# Mutating a minibinder against a bacterial Fido domain-containing protein

The surface covered by the binder is a largely helical face of a bacterial Fido domain-containing protein, where leucines and aromatic rings lie among charged side chains, bordered by strands and loops. The binder has 85 residues and makes its initial contacts mainly through its third and fourth helices.

Target sequence: MEPVRNDTTTDRRTAVELAKRLLVDLIWRTAKIEVDGVTFPDTQEIFDGRAPEGMSVDDIVTVNNIKRAWRFLLDNIDYPVDWQYIREYNRIIGEGLVRDAGRLREYGVRVGGTGWVPEIPAVESSQERVRGILEESEGEDTAMLLFGAVTRGQWFSDGNKRTALMVANHQLIHDGIGVFSIPPEDKAQFVSMLLRYYETGDYSRLSDWLSQNAVGHVPGGLTLAQSSGVVEKTNDAVNGMGIVPGVPLDGLDGGSGLLG

Starting binder sequence: SKKEKEEENEKVKKKLIELLEKLQNKDLSKEEKKEILKEIQENVKYLAKQGYKLAKMAYHSVLGILFKEGVLSKEEVEERPKALQ

A model of the two together, with the target as the first chain:
């Protein structure tokens, strides 16, 4: 008789609750990759609907678009990530900042910090790359492979890194595995490895580093009662202080737009 | 030993849960909340050193909440995480 295993749906709900509790920090870490001066309190103010003093309008919009991308993720987390979701994440991230947000670029781009020049993407081969990853991998491996493909594919004129972060999170949370973020103290190391990946096409070093440093695993996957109790009581403490940022009690209704 | 360290880790996690529950008391003063934060900080610092990546993020969430409530200033939210080192 095989032991009872965790239900994937239960693990997904636990990962969703983890993401909700960590949401402002996740948004901040995503924004920190592009907006060097953004602070956690600035992000909290934007999350709460205020404009922090001293931030430019474009930077505030950048952070707010990441918040909106997280709302979209949480509203749609029961669906597996695919090509259409990848494009939609990019569209949301670039809204009001990028003319062709969500569309494959039709022109050359330069990537800062490297002499490597990405090819102009073709729709058919880009879609096939995503399909192949989804067919040949699962779970955390899928998240890592999608991150690598989205970042180096340079399918969009802007926002490829932020799109890749959202896509990896969608996959990890959907599968109940955890959340994905680049620790701010490791940004320089991340950028260095990313540029090497761009220049060589060799993902192995960056992929290993991401698996070791960027994934925050759901504790509940280890012991149901104890891990669920820790996550649930942490969530209750946050809720009891009048703050479940961006997720109403019904969680899956139109009210999820209040992440913003 | 490895077993002793894991038992200590679980003890600290349980203490952290108790402190977070204590913060839910709506009758707490601003100063009482800050005193509970000092205890939370010590437990988070320990867990972070043990490799629990989520401990610092959970701490930030609590700081963000208290910032929104006016318990902590912007400067306090920026400074308090430095004590985790």
């Amino acid at each position: 008789m095989e032991p009872v295993r965790n239900d994937t749906t239960t693990d997904r709900r636990t990962a969703v609750e983890l993401a909700k509790r960590l949401l402002v920090d996740l948004i901040w870490r995503t924004a920190k990759i592009e907006v060097d001066g953004v602070t956690f309190p600035d992000t909290q103010e934007i999350f709460d609907g205020r404009a922090p003093e001293g931030m430019s309008v474009d930077d505030i919009v950048t952070v707010n678009n990441i918040k909106r991308a997280w709302r979209f993720l949480l509203d749609n987390i029961d669906y597996p990530v695919d090509w259409q979701y990848i494009r939609e994440y990019n569209r949301i991230i670039g809204e009001g900042l990028v003319r062709d947000a969500g569309r494959l670029r039709e022109y050359g781009v330069r990537v800062g910090g490297t002499g490597w020049v990405p090819e102009i993407p073709a729709v058919e081969s880009s879609q096939e790359r995503v399909r192949g990853i989804l067919e040949e991998s699962e779970g955390e491996d899928t998240a890592m492979l999608l991150f690598g493909a989205v970042t180096r594919g340079q399918w969009f004129s802007d926002g490829n890194k932020r799109t890749a972060l959202m896509v990896a999170n969608h996959q990890l949370i959907h599968d109940g595995i955890g959340v994905f973020s680049i620790p701010p103290e490791d940004k320089a190391q991340f950028v260095s490895m990313l540029l090497r990946y761009y220049e060589t096409g060799d993902y192995s070093r960056l992929s290993d580093w991401l698996s070791q440093n960027a994934v925050g695993h759901v504790p509940g996957g280890l012991t149901l009662a104890q891990s669920s109790g820790v996550v649930e009581k942490t969530n209750d403490a946050v809720n009891g202080m009048g703050i479940v940022p961006g997720v109403p009690l019904d969680g899956l209704d139109g009210g999820s737009g209040l992440l913003g | 030993s490895k077993k002793e360290k894991e038992e200590e880790n679980e003890k600290v996690k349980k203490k952290l849960i108790e402190l977070l529950e204590k913060l839910q008391n709506k009758d707490l003063s601003k100063e009482e909340k800050k005193e509970i934060l000092k205890e939370i900080q010590e437990n988070v610092k320990y867990l972070a050193k043990q490799g629990y990546k989520l401990a610092k993020m959970a701490y930030h969430s609590v700081l963000g909440i208290l910032f929104k409530e006016g318990v902590l200033s912007k400067e306090e939210v920026e400074e308090r995480p430095k004590a985790l080192q």

All structures and outcomes described here are predictions from a structural model, unverified by experiment. Each design is built on and compared with the baseline, the best design up to that point.

## E21R, L23N and S61I

Combining E21R, L23N and S61I gives a large predicted loss, and the binder cannot be placed reliably. Its Glu21 and Leu23, in helix 1, have no stable target contacts, whereas Ser61 in helix 3 hydrogen-bonds to the backbone of target Arg21. Isoleucine may be too bulky there, although its effect is not isolated.

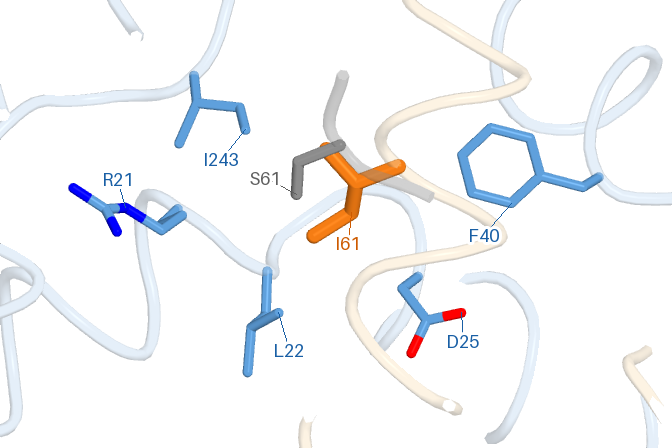
S61I near target Arg21, Leu22 and Asp25, with the old side chain gray, the new one orange and target residues blue. These views use one predicted model apiece and draw its polar contacts as dashes; the description keeps to bonds found in a majority of the models.

## I65N and F67E

With I65N and F67E, computed binding goes down sharply and no convincing pose emerges. Binder Ile65 has no persistent contact at this stage, but Phe67 rests against target Pro41, Gln44 and Glu45. Glutamate removes the ring and plausibly brings a negative charge close to Glu45.

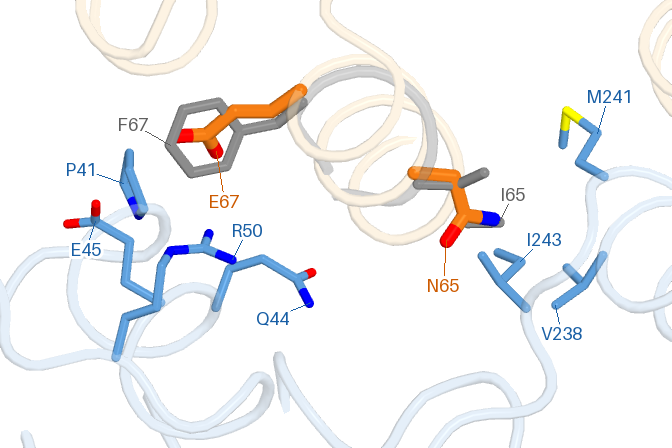
I65N and F67E overlaid on the earlier pose, near target Pro41, Gln44, Glu45 and Met241.

## Q24A and F67Y

The Q24A and F67Y pair is predicted to be damaging. Binder position 24 stays off the interface. Tyr67 retains target Gln44 and Glu45 and hydrogen-bonds to the latter, but loses Pro41 as the binder shifts. The new bond may be poor compensation for nonpolar contact with the proline ring.

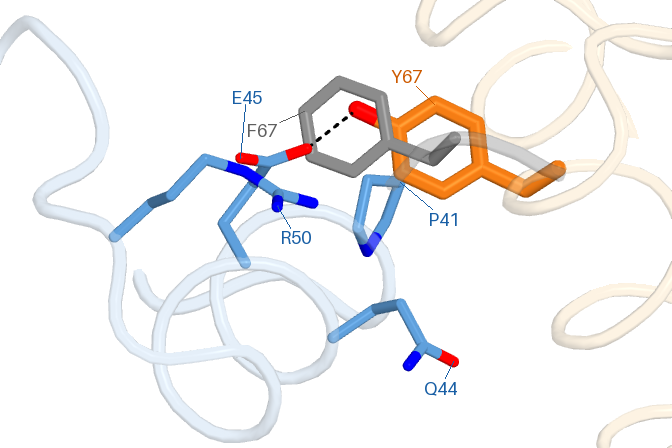
F67Y beside target Pro41, Gln44 and Glu45.

## K53R and F67D

K53R with F67D is predicted to destabilize the complex severely, leaving the binding mode uncertain. In the baseline, the binder's loop residue Lys53 hydrogen-bonds to the backbone of target Gln212 and touches Asn213. Arginine keeps that positive charge, so the likelier cause is Asp67, which again replaces a ring with an acid near target Glu45.

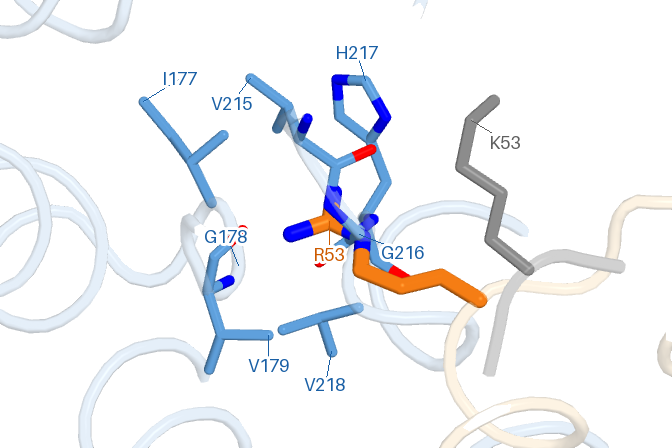
K53R overlaid on the earlier pose, near target Val179, Val215 and Gly216.

## M57I and A58H

A large predicted loss follows M57I and A58H, with no dependable pose. Binder Met57 lies across target Leu22, Asp25, Leu26 and Arg29, while Ala58 only grazes Leu22. Branched isoleucine may lack methionine's reach, and histidine may crowd the neighboring space.

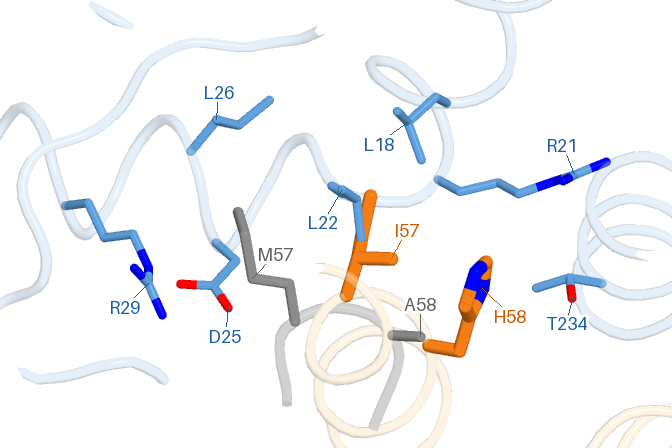
M57I and A58H overlaid on the earlier pose, near target Leu22, Asp25, Leu26 and Arg29.

## L20R, V77R and E78P

Computed binding goes down steeply with L20R, V77R and E78P, and the model finds no reliable placement. Binder Leu20 has no stable target contact, but in helix 4, Val77 and Glu78 both meet target Pro41, and Glu78 also meets Thr39. Arginine puts charge at a nonpolar contact, and proline could distort the helix.

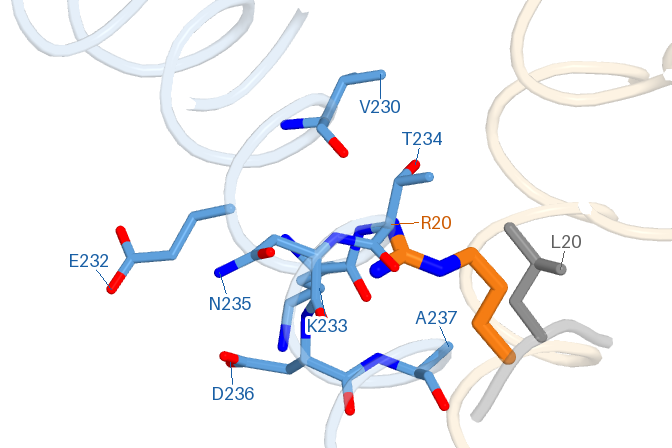
L20R overlaid on the earlier pose, near target Glu232, Thr234 and Asn235.

## L20I, Q24N and A58V

Together, L20I, Q24N and A58V are predicted to be advantageous, and this design becomes the baseline. Binder positions 20 and 24 still lack stable target contacts, and Val58 brushes target Leu22 much as alanine does. The pose shifts, but these contacts do not explain the gain.

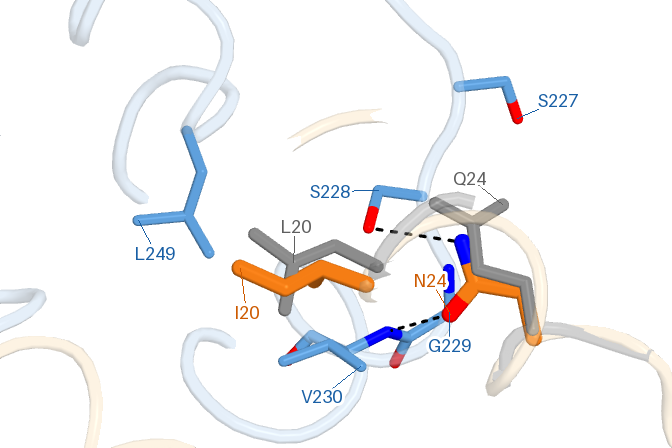
Q24N and L20I near target Ser227, Val230 and Leu249, with the old binder overlaid on the new pose.

## K13I and Q85N

Adding K13I and Q85N yields a predicted gain, and both are carried forward. Neither binder position, in helix 1 and at the C-terminus respectively, holds a contact with the target before or after. The binder moves, but the reason for the improvement is unclear.

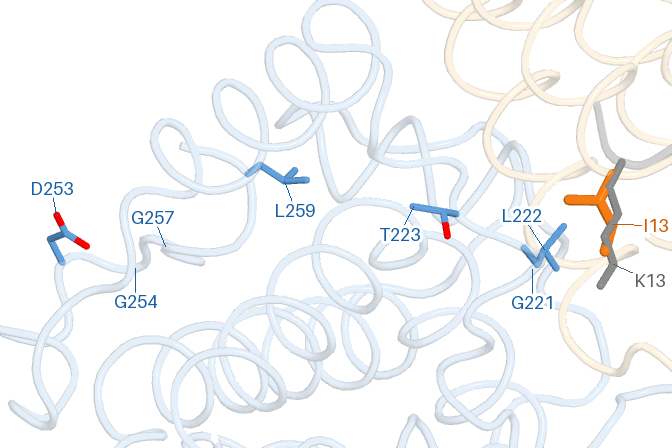
K13I near target Leu222, Thr223 and Leu259.

## L54Q and G64L

L54Q and G64L are predicted to be highly damaging, and the pose becomes uncertain. In baseline helix 3, Leu54 sits against target Leu18, Gly216 and Pro219, and Gly64 just reaches Phe40 and Gln44. Glutamine makes a hydrophobic contact polar, while leucine adds bulk where there may be little room.

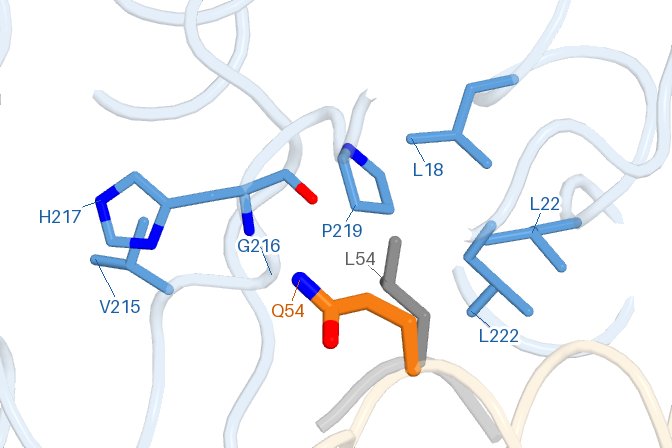
L54Q overlaid on the earlier pose, near target Leu18, Gly216 and Pro219.

## L54Y and V58I

For L54Y with V58I, computed binding goes down substantially. Binder Tyr54 contacts target Leu18 and Leu22 and hydrogen-bonds to the backbone of Gly216 and His217, while Ile58 only skims Leu22. As the pose shifts, binder Lys53 trades its contact with target Asn213 for a backbone hydrogen bond to Val215. The larger side chains may displace the binder at a cost that the new bonds cannot repay.

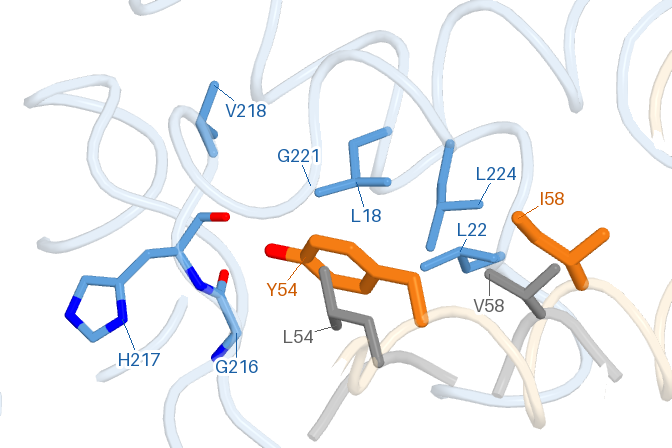
L54Y and V58I beside target Leu18, Leu22, Gly216 and His217.

## S61A and P81M

S61A and P81M are predicted to stabilize the complex greatly, making this the new baseline. Binder Ser61 lies against target Arg21, whereas Ala61 only lightly touches Arg21, Phe40 and Val247. In helix 4, Pro81 has no stable contact, but Met81 reaches target Trp28 and Phe40. Its flexible, nonpolar chain suits these aromatic rings and may also favor the helix, though the two mutations are not tested separately.

In the shifted pose, binder Ile17 gains target Ile243. Binder His60 releases target Trp28, binder Val77 releases target Phe40, and binder Glu78 loses a hydrogen bond to target Thr39.

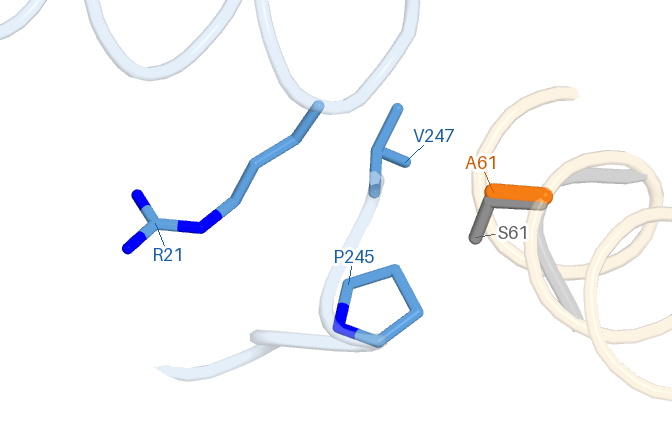
S61A near target Arg21, Pro245 and Val247, with the old binder overlaid on the new pose.

## Y52A, K53Y and K74L

The combination of Y52A, K53Y and K74L produces a large predicted loss. Binder position 52 has no stable contact either way. Tyr53 gives up target Gln212 and Asn213 for Val215 and Gly216. In helix 4, Leu74 keeps target Pro41 but forfeits lysine's salt bridges to Asp42 and Glu45, and binder Ile17 loses target Ile243. The missing polar interactions plausibly contribute.

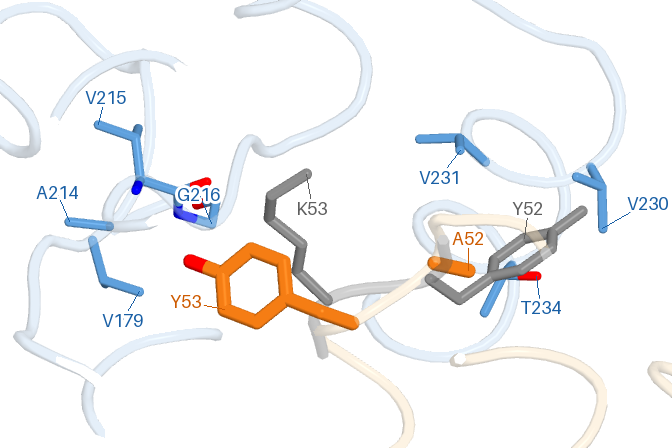
K53Y and Y52A near target Val179, Val215 and Gly216.

## M57Y and I65V

M57Y with I65V is predicted to destabilize the complex. Binder Tyr57 keeps methionine's partners and adds a hydrogen bond to target Ser181. Ile65, which by now rests on target Pro245 and Gly246, becomes a valine contacting Met241 and Ile243. Binder Ile20 gains target Met241, while binder Ile17 loses target Ile243. This rearrangement may outweigh the added bond.

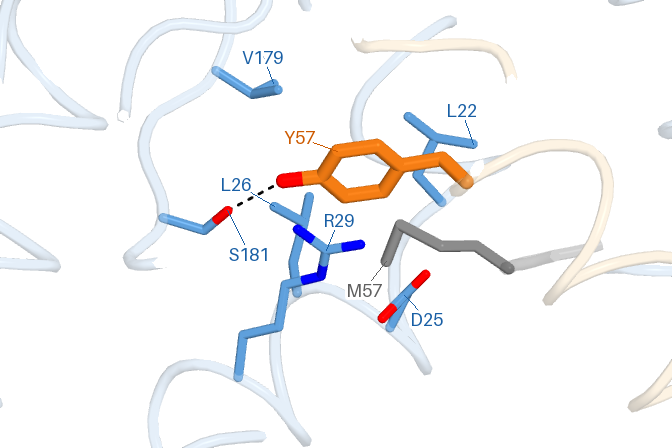
M57Y among target Leu22, Asp25, Leu26, Arg29 and Ser181.

## M57E and I65Y

Pairing M57E with I65Y is predicted to be very damaging. Binder Glu57 forms a salt bridge with target Arg29, but loses Leu26 and sits near the like-charged Asp25. Tyr65 exchanges target Pro245 and Gly246 for Met241, and binder Ile17 again leaves target Ile243. Repulsion and reduced hydrophobic contact probably exceed the value of the salt bridge.

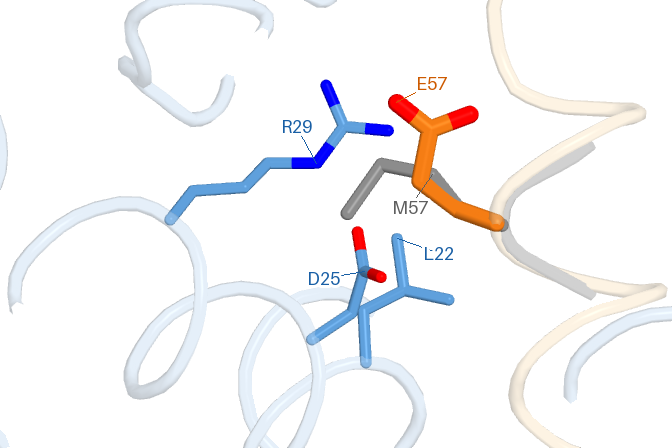
M57E near target Leu22, Asp25 and Arg29, with the old binder overlaid on the new pose.

## E6K and M57E

Computed binding goes down markedly with E6K and M57E. Binder position 6, in helix 1, stays clear of the target, and Glu57 again pairs with target Arg29 while approaching Asp25 and losing Leu26. Recurrence with a different partner mutation suggests that glutamate itself fits this site poorly.

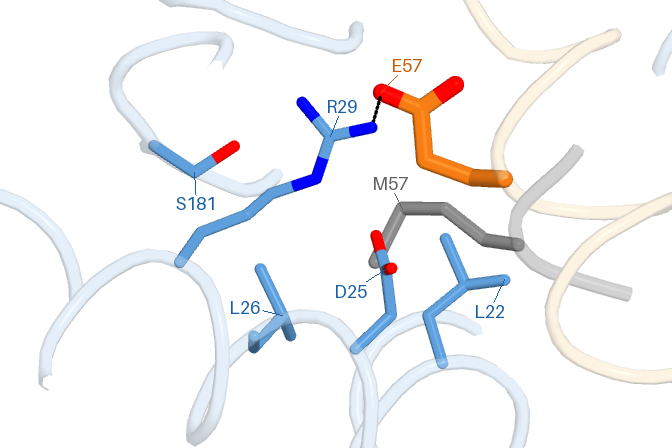
M57E among target Leu22, Asp25, Leu26 and Arg29.

## L54S and K74F

L54S and K74F bring a predicted loss. Binder Ser54 only grazes target Leu18 and Gly216, which leucine covers more firmly, along with Leu22 and His217. Phe74 contacts target Thr39 and Pro41 but cannot form salt bridges with Asp42 and Glu45. Either change could be responsible, and a new contact between binder Lys53 and target Val215 apparently does not compensate.

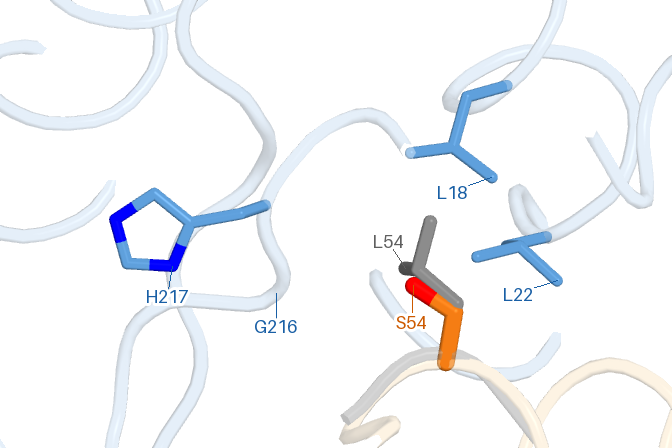
L54S near target Leu18, Leu22 and Gly216, with the old binder overlaid on the new pose.

## L47V and L54P

The L47V and L54P design is predicted to be damaging. Binder position 47, in helix 2, stays away from the target. Pro54 retains target Gly216 but loses Leu18, suggesting that it is too short for the site. In the shifted pose, binder Tyr52 and Lys53 gain target Pro219 and Val215 respectively, while binder Ile17 loses target Ile243.

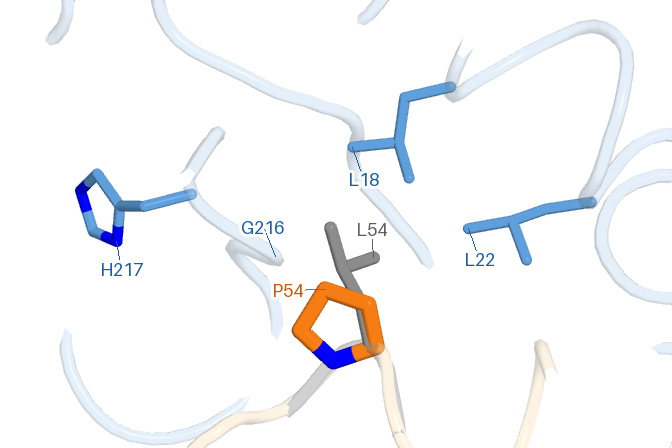
L54P near target Leu18, Leu22 and Gly216, with the old binder overlaid on the new pose.

## Final design and target preferences

The best design is the one completed by S61A and P81M, which also carries K13I, L20I, Q24N, A58V and Q85N. Its computed binding is far above that of the start, and its interface is predicted with confidence.

Final binder sequence: SKKEKEEENEKVIKKLIELIEKLNNKDLSKEEKKEILKEIQENVKYLAKQGYKLAKMVYHAVLGILFKEGVLSKEEVEERMKALN

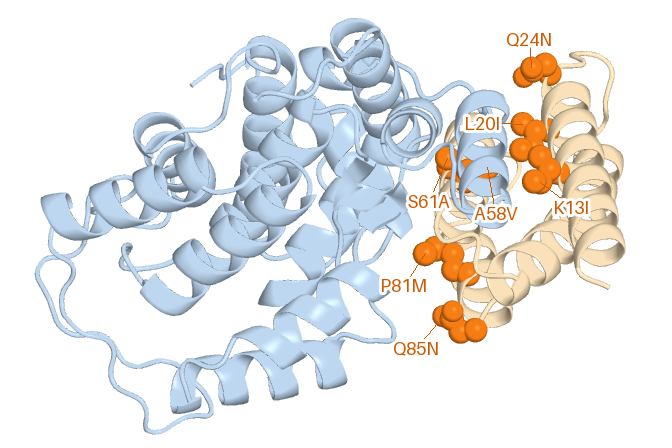
The final complex, with the target pale blue, the binder pale orange and side chains that differ from the start as orange spheres.

Because every design combines mutations, preferences at single positions are inferences. The predictions favor a hydrophobic center on helix 3: a medium-sized aliphatic Leu54 against target Leu18 and Gly216, a long, uncharged Met57 across Leu22, Asp25, Leu26 and Arg29, and an aromatic Phe67 on Pro41, Gln44 and Glu45. Binder Met81 extends this surface to target Trp28 and Phe40, and binder Ile17, Val58 and Ile65 cover the target loop at Ile243, Pro245 and Gly246. Small residues appear to suit binder positions 61 and 64.

Around this center, the favored design sets binder Lys68 against target Asp48, Lys74 against Asp42 and Glu45, and Lys56 against Glu185. Binder Lys53 and His60 hydrogen-bond to target Gln212 and Asp25 respectively, while binder Val77 and Glu78 rest on target Pro41.

The predictions argue against acids at binder positions 57 and 67, polar or differently sized residues at 54, proline at 78, and removing the charge at 74. They also disfavor tyrosine at 54, 57 or 67, where an added hydrogen bond accompanies a shifted pose and lower computed binding each time.